Mutating an antibody Fv against an integrase DNA-binding domain

The target was an integrase DNA-binding domain-containing protein from Acidobacteriaceae, possibly just one domain of it. Its site consisted mainly of β-strands and loops, where hydrophobic side chains lay among charged ones.

Target sequence: MELTIKEIENAKPRDKRYKMADGGGVCLLISPSGAKLWVWRYRIGGAEKNMAFGEYLLVTLKEARELHFAARKTLDSGIDPMAELPNAFLS

Starting Fv: VH: EVQLVESGGGLVQPGGSLRLSCATSGYDIDFYSTHWMRQAPGKGLEWVAGIDNVWDDISYADSVKGRFTISVDKSKNTLYLQMNSLRAEDTAVYYCARDGRGGGFLLGGGLEVWGQGTLVTVSS VL: DIQMTQSPSSLSASVGDRVTITCRASQDIYGSLNWYQQKPGKAPKLLIYYANHLQSGVPSRFSGSGSGTDYTLTISSLQPEDFATYYCQQDLNSLYTFGAGTKVEIK

A model of the two together, with the target as the first chain:
Amino acid sequence: MELTIKEIENAKPRDKRYKMADGGGVCLLISPSGAKLWVWRYRIGGAEKNMAFGEYLLVTLKEARELHFAARKTLDSGIDPMAELPNAFLS
Amino acid sequence: EVQLVESGGGLVQPGGSLRLSCATSGYDIDFYSTHWMRQAPGKGLEWVAGIDNVWDDISYADSVKGRFTISVDKSKNTLYLQMNSLRAEDTAVYYCARDGRGGGFLLGGGLEVWGQGTLVTVSS
Amino acid sequence: DIQMTQSPSSLSASVGDRVTITCRASQDIYGSLNWYQQKPGKAPKLLIYYANHLQSGVPSRFSGSGSGTDYTLTISSLQPEDFATYYCQQDLNSLYTFGAGTKVEIK
């Protein structure tokens, strides 16, 4: 099931962090502080890896889906998408 | 600024227990993995344990599995390492460190920020 | 566990020399390889992540290369402040492993 902008905007922080799925292994992580982070769980070389696309106010739902599509293409070509993005991209 | 400060090291007898703390500031633990490494005197670095708070993954080196427990108290922004059944070979400087996968990317960005270390000595 | 074999265990070089340190993984790690510098009495400092990405604030004389199982750290022109021990480390999976280290002595 895919997220809507309304669902994202109505998501309230809880005592513990939680995730809301958008499909394809993409989730929005909501921390107890109310911060929202786009995350993606994928596999390469028999290992489970995690990738974030950025925080919600900086990365829109549409942008998260575009980043996921690009990352999926990279993964399907046999390259770890994590290796192509520098740490400094993420502030 | 991002800071990690270890504490709780000291002298302990074999078979004893000790709890290390890693006080964190300047970032949200829920968005990162945090790890314990150790270094015996004159020896190389050894990874001990890690916790990925995004996906609730906890992992231990075989050498400490069953004896050490990693945990996080988010309300205090503090990572813990509970060390039980300590042995002489556990003597080391213990470091905590955070991955470089800041707000946007998780796993695989290297151990970007380290504490100063705390010494644990296990001796009769 | 993924074993990391680092060589040489030590080396001596002069200021201005090109220095090369190698690291071999027991299996393909898909570029998930980091390099650290550690000076006596100090915590390690990240130099290179994902095989070849220079960490912010690290001098450009440091570079990383490699793929598959074979990785290399290069210091293009050794400086006096580069006296340290260097470690490689894999983070492909949640069971991180370090190489044994390479002590670089400056003559």

All structures and binding effects here were computed rather than measured, and they may be mistaken. Numbering is sequential along each chain. Antibody residues are marked heavy or light, and unmarked residues belong to the target.

In the starting model, heavy Phe31, Val54 and Trp55 covered strand residues including Leu29, Leu37 and Val39. Heavy Asp56 and Asp57 formed salt bridges with Arg17 and Arg41. Heavy CDR3 lay along Lys49 to Ala52, while the light chain reached Ile44, Ala47, Lys49 and Met82.

1. Heavy G104L with light D91N and L92S ranked about the same as the start, which was retained. Heavy Leu104 only grazed Ala52 to Gly54, making little use of its added bulk. Light Asn91 formed a backbone hydrogen bond to Lys49, but light Ser92 gave up the leucine's packing on Ala47. Gain and loss may have cancelled.

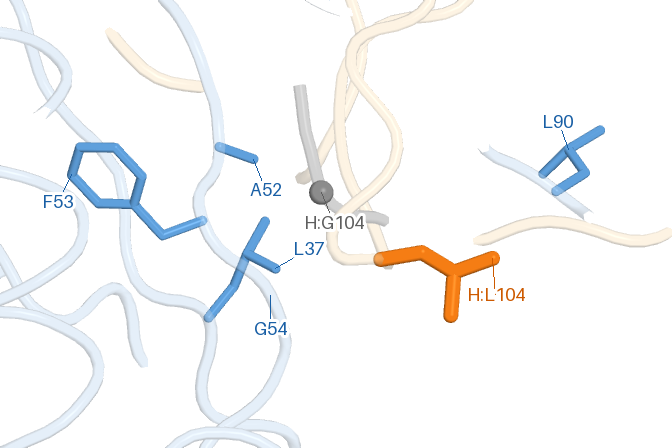
Heavy G104L near target Leu37, Ala52, Phe53 and Gly54, with the old side chain gray, the new one orange and target residues blue. The close-ups each come from a single predicted structure, whose polar contacts are dashed; some don't hold up in repeat predictions, and the text doesn't count them.

2. Heavy D56W and F105L with light H53W gave a mutant expected to be a far weaker binder. It could not be placed reliably on the target, so its contacts were unknown. Tryptophan could not reproduce the salt bridge from heavy Asp56 to Arg17, a plausible cost, although the other mutations may have contributed.

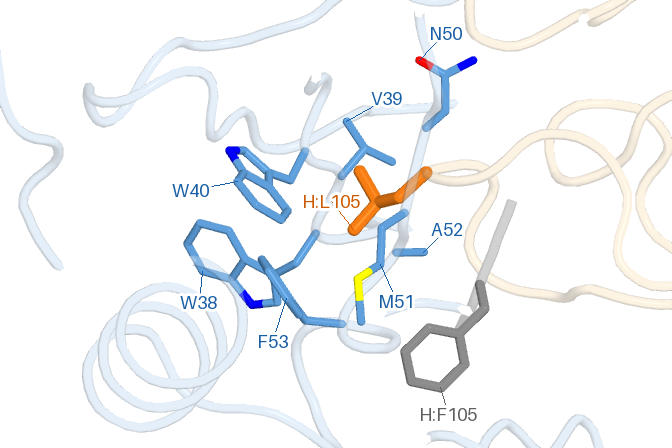
Heavy F105L, laid onto the earlier pose, near target Asn50, Met51 and Ala52.

3. Heavy F105R and L106P with light L92F were predicted to stabilize the complex, and this mutant became the best design so far. Where light Leu92 had packed only on Ala47, phenylalanine also covered Ile44 and Gly45 and made a backbone hydrogen bond to Lys49. Heavy Pro106 moved from Asn50 and Met51 to Phe89, and heavy Asp30 gained a salt bridge with Arg17. These gains apparently outweighed the packing on Met51 and Ala52 lost at heavy position 105.

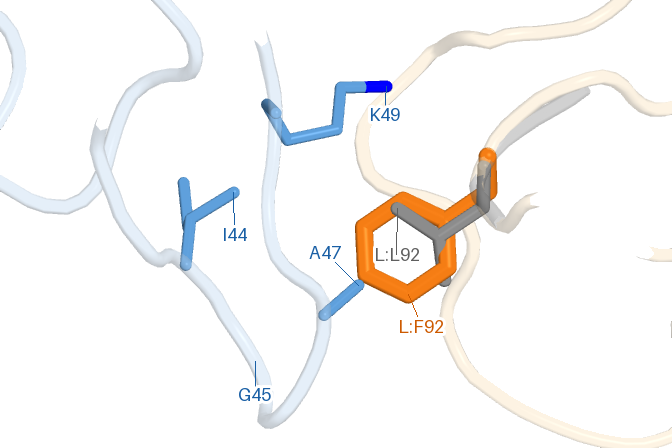
Light L92F beside target Ile44, Gly45, Ala47 and Lys49.

4. Heavy N53P, D57K and G104S with light S32Y ranked better, and all four were carried forward. Light Ser32 had hydrogen-bonded to Lys49; tyrosine packed against that lysine and hydrogen-bonded to Asp80, a pairing suited to its ring and hydroxyl. Heavy Pro53 kept the backbone bond to Arg17 and added packing, while heavy Asp28 gained bonds to Ser31 and Ser33. Heavy Ser104 remained peripheral. The salt bridge from heavy position 57 to Arg41 disappeared, so it seemed dispensable.

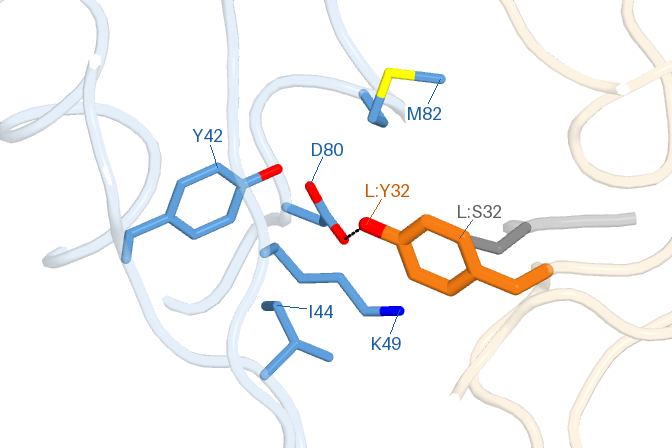
Light S32Y near target Lys49, Asp80 and Met82.

5. Heavy S104A, L107I and G108F were expected to hurt binding and were dropped. Heavy Ala104 packed on Glu55, and heavy Ile107 added Met51 and Met82 to the existing Leu85 contact. Heavy Phe108 found no lasting partner. The contacts did not explain the decline, though replacing glycine may have strained the loop.

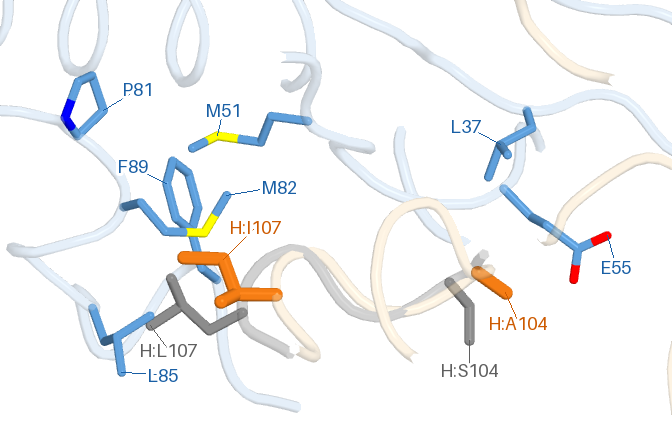
Heavy L107I and S104A near target Met51, Glu55, Met82 and Leu85.

6. Heavy W55Y with light Y49H, Y50M and F92I was far inferior by the score. Heavy Tyr55 found new hydrogen bonds to the backbone of Lys49 and Asn50 but left Lys19 and Val39. Light Ile92 kept its backbone bond yet packed only on Ala47. Light His49 lost Met82, whereas light Met50 preserved the tyrosine's contacts. Reduced aromatic coverage was a possible cause.

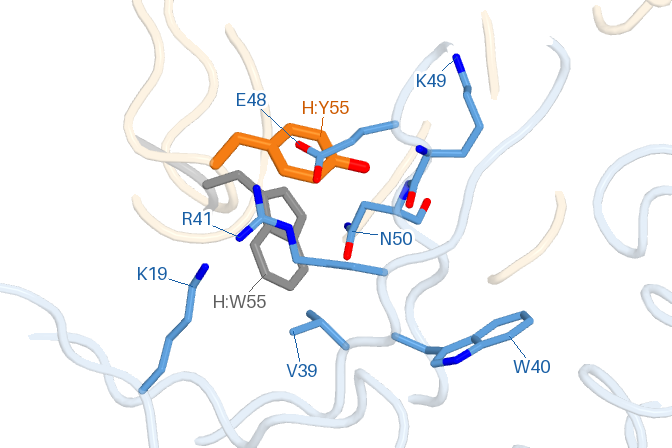
Heavy W55Y among target Lys19, Val39, Arg41, Lys49 and Asn50.

7. Heavy F31K and P53D with light Y50R were predicted to destabilize the complex greatly. Heavy Phe31 had covered Leu29, Ala35 and Leu37, a nonpolar patch ill-suited to a charge, and lysine made no stable contact. Heavy Asp53 lost Arg17 despite its complementary charge, and light Arg50 merely brushed Ala83. The Fv shifted on the target.

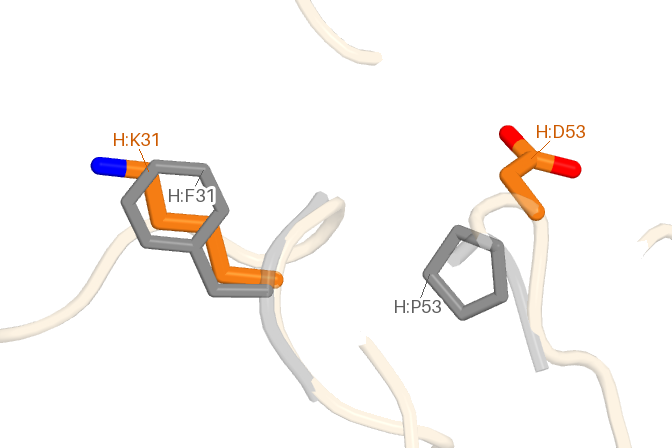
Heavy F31K and P53D, with the old binder laid onto the new pose and no target residue near enough to draw.

8. Heavy D28N, V54T and P106A with light Y50A ranked far worse. Heavy Asn28 lost both serine hydrogen bonds, and heavy Thr54 lost the valine's backbone bond to Lys19 and packing on Leu29 and Val39. The two alanines gave up Met51 and Phe89 on the heavy side and Met82 and Ala83 on the light. With the pose also altered, no single loss could be blamed.

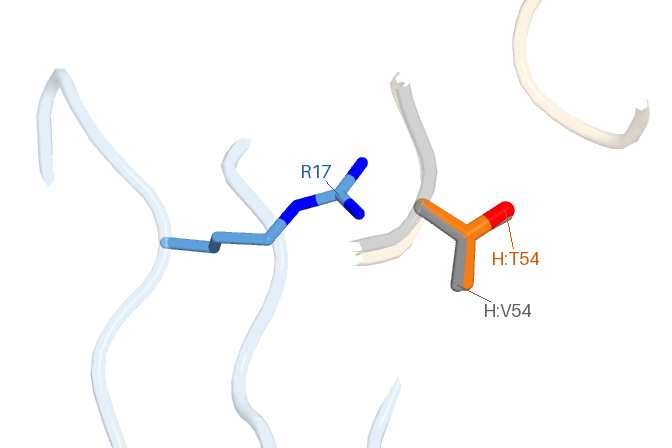
Heavy V54T near target Arg17, with the old binder laid onto the new pose.

9. With heavy G103I and L107F and light Y32W and D91T, the Fv was expected to be a much weaker binder. Locally, the mutations looked productive: heavy Ile103 reached Leu29, Leu37 and Val39, heavy Phe107 and light Trp32 added Met82, and light Thr91 kept the backbone bond to Lys49. However, the Fv moved, and heavy Asp28 lost its serines. The extra bulk may have displaced heavy CDR1.

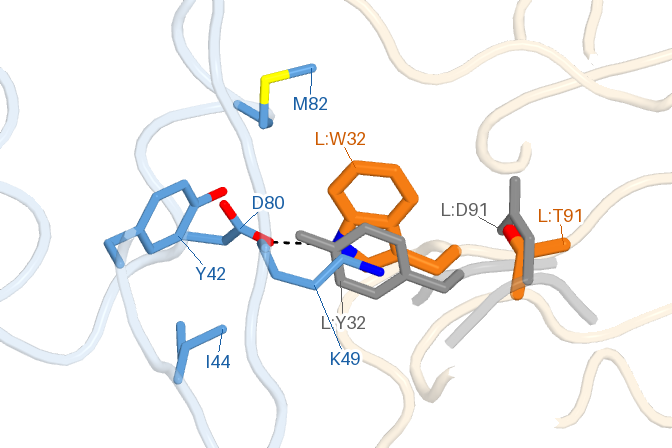
Light Y32W and D91T near target Lys49, Asp80 and Met82.

10. Heavy V54Y and G102R with light Y32H and Y50L were expected to hurt binding severely. In a changed pose, heavy Tyr54 exchanged Lys19, Leu29 and Val39 for Arg17 and Leu37, suggesting that the ring did not fit the valine's place. Heavy Arg102 went unpaired. Light His32 retained Asp80 but left Lys49, and light Leu50 lost Met82.

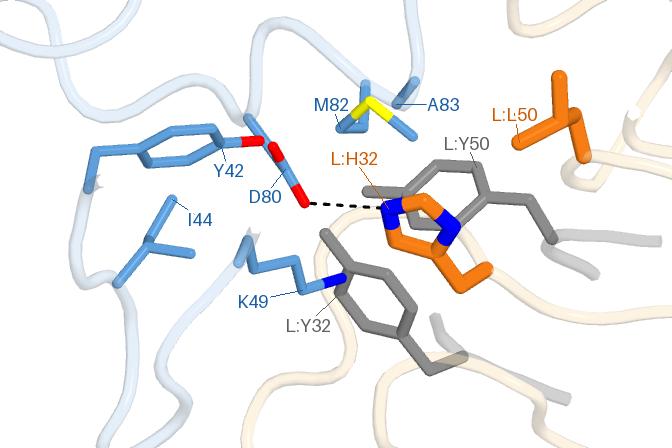
Light Y32H and Y50L near target Lys49, Asp80, Met82 and Ala83.

11. The mutant carrying heavy V54T, G102D, G103Y and S104G was inferior by the score. Heavy Thr54 hydrogen-bonded to Arg17 and Lys19, while heavy Tyr103 took over its packing on Leu29 and Val39. Heavy Asp102 and Gly104 offered little contact. As in trial 9, enlarging heavy Gly103 accompanied a shifted pose and loss of the heavy Asp28 bonds.

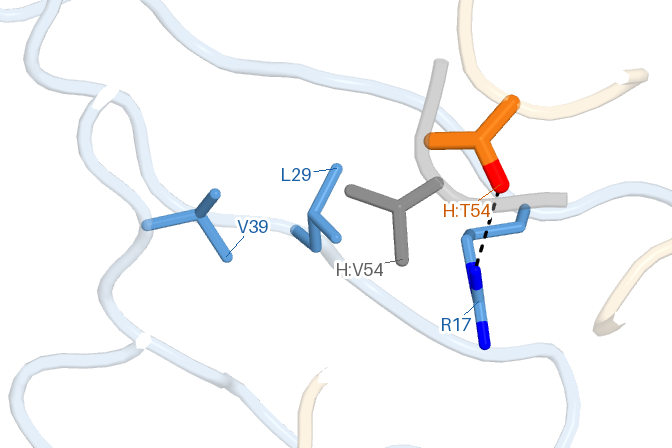
Heavy V54T near target Arg17, Leu29 and Val39.

12. Heavy P53Q and L107I with light Y32D and F92L ranked worse. Heavy Gln53 added a hydrogen bond to Arg17, and heavy Ile107 added Pro86. Light Asp32 formed a salt bridge with Lys49 but lost Asp80, and light Leu92 kept only Ala47. Both light-chain backbone bonds to Lys49 vanished. An exposed ion pair was probably poor compensation for two aromatic rings.

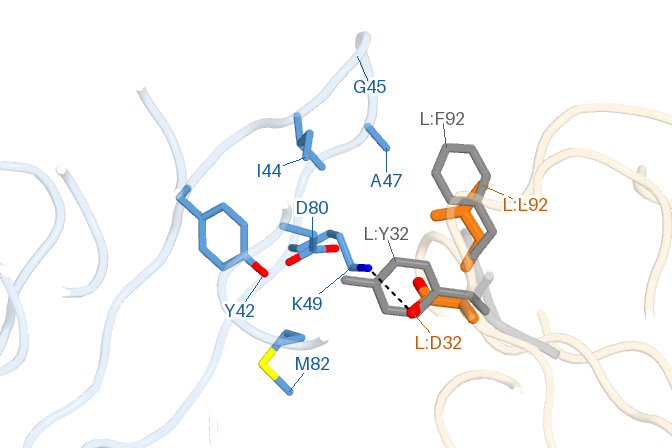
Light F92L and Y32D near target Ile44, Ala47, Lys49 and Asp80.

13. Heavy F31L and W55F with light Y32A and L95T were predicted to destabilize the complex. Heavy Leu31 retained only Leu37, heavy Phe55 lost Lys19 and Arg41, and light Ala32 reached neither Lys49 nor Asp80. Light position 95 had no regular contact before or after. The Fv shifted, perhaps because three anchoring side chains had shrunk together.

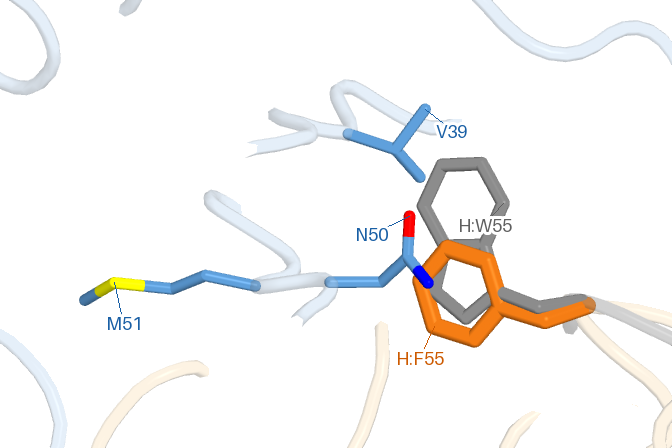
Heavy W55F near target Val39, Asn50 and Met51, with the old binder laid onto the new pose.

14. Heavy D28E, D52L, D56Q and L107A ranked far worse, and no trustworthy pose emerged. The original residues had supplied the serine hydrogen bonds, salt bridges to Arg17 and Lys19, and packing on Leu85. As in trial 2, heavy Asp56 had been neutralized, which suggested, without proving, that its charge mattered.

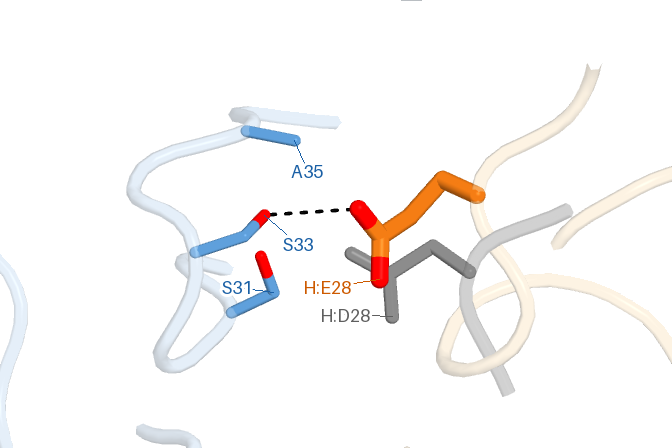
Heavy D28E near target Ser31, Ser33 and Ala35.

15. Heavy D52R and E112D with light G31N and Y49Q gave a mutant expected to be a stronger binder, and it was kept. The new residues themselves did little: heavy Arg52 grazed Glu48 instead of Asn50, light Gln49 loosened contact with Met82, and the other two had no consistent partner. The benefit may have been indirect. Heavy Val54 traded Leu29 for Arg41 and Asn50, and heavy Trp55 traded Lys19 and Val39 for Glu48.

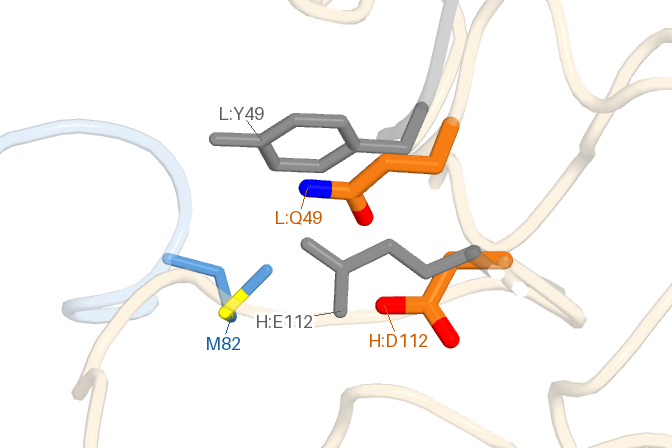
Light Y49Q and heavy E112D, with target Met82.

This last mutant was the best overall, combining the mutations of trials 3, 4 and 15. It ranked far better than the start, and its interface was predicted with confidence.

Final Fv: VH: EVQLVESGGGLVQPGGSLRLSCATSGYDIDFYSTHWMRQAPGKGLEWVAGIRPVWDKISYADSVKGRFTISVDKSKNTLYLQMNSLRAEDTAVYYCARDGRGGSRPLGGGLDVWGQGTLVTVSS VL: DIQMTQSPSSLSASVGDRVTITCRASQDIYNYLNWYQQKPGKAPKLLIQYANHLQSGVPSRFSGSGSGTDYTLTISSLQPEDFATYYCQQDFNSLYTFGAGTKVEIK

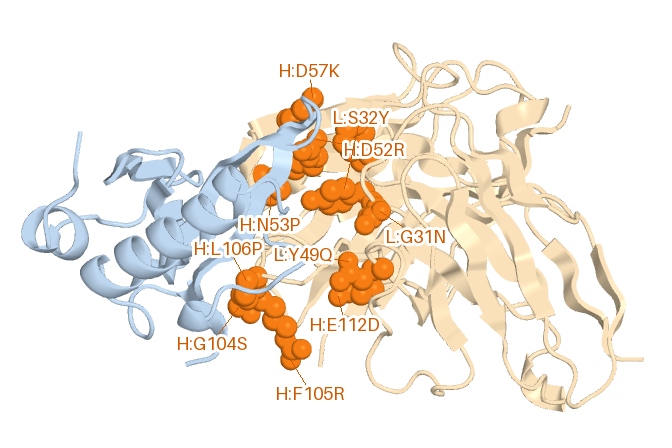
The final complex, with the target pale blue, the binder pale orange and side chains that differ from the start as orange spheres.

Because mutations always came in groups, preferences at individual positions remained inferences. The predictions favored aromatic anchors: heavy Phe31 on Leu29 and Leu37, heavy Trp55 on Arg41, Glu48 and Lys49, light Phe92 on Ile44 to Ala47, light Tyr32 between Lys49 and Asp80, and light Tyr50 on Met82 and Ala83. Compact nonpolar residues suited heavy positions 53 and 54, against Arg17 and Val39, and 106 and 107, against Met51, Phe89 and Leu85.

Among polar contacts, the predictions favored aspartates at heavy 30 and 56 facing Arg17, the latter also reaching Lys19, and at heavy 28 facing Ser31. Heavy Lys57 paired with Glu48, and light positions 91 and 92 made backbone bonds to Lys49. The changes to avoid, by these models, were shrinking the aromatic anchors, neutralizing heavy Asp56, putting charge on the Leu29 and Leu37 patch, and replacing heavy Gly102, Gly103 or Gly108 with larger residues.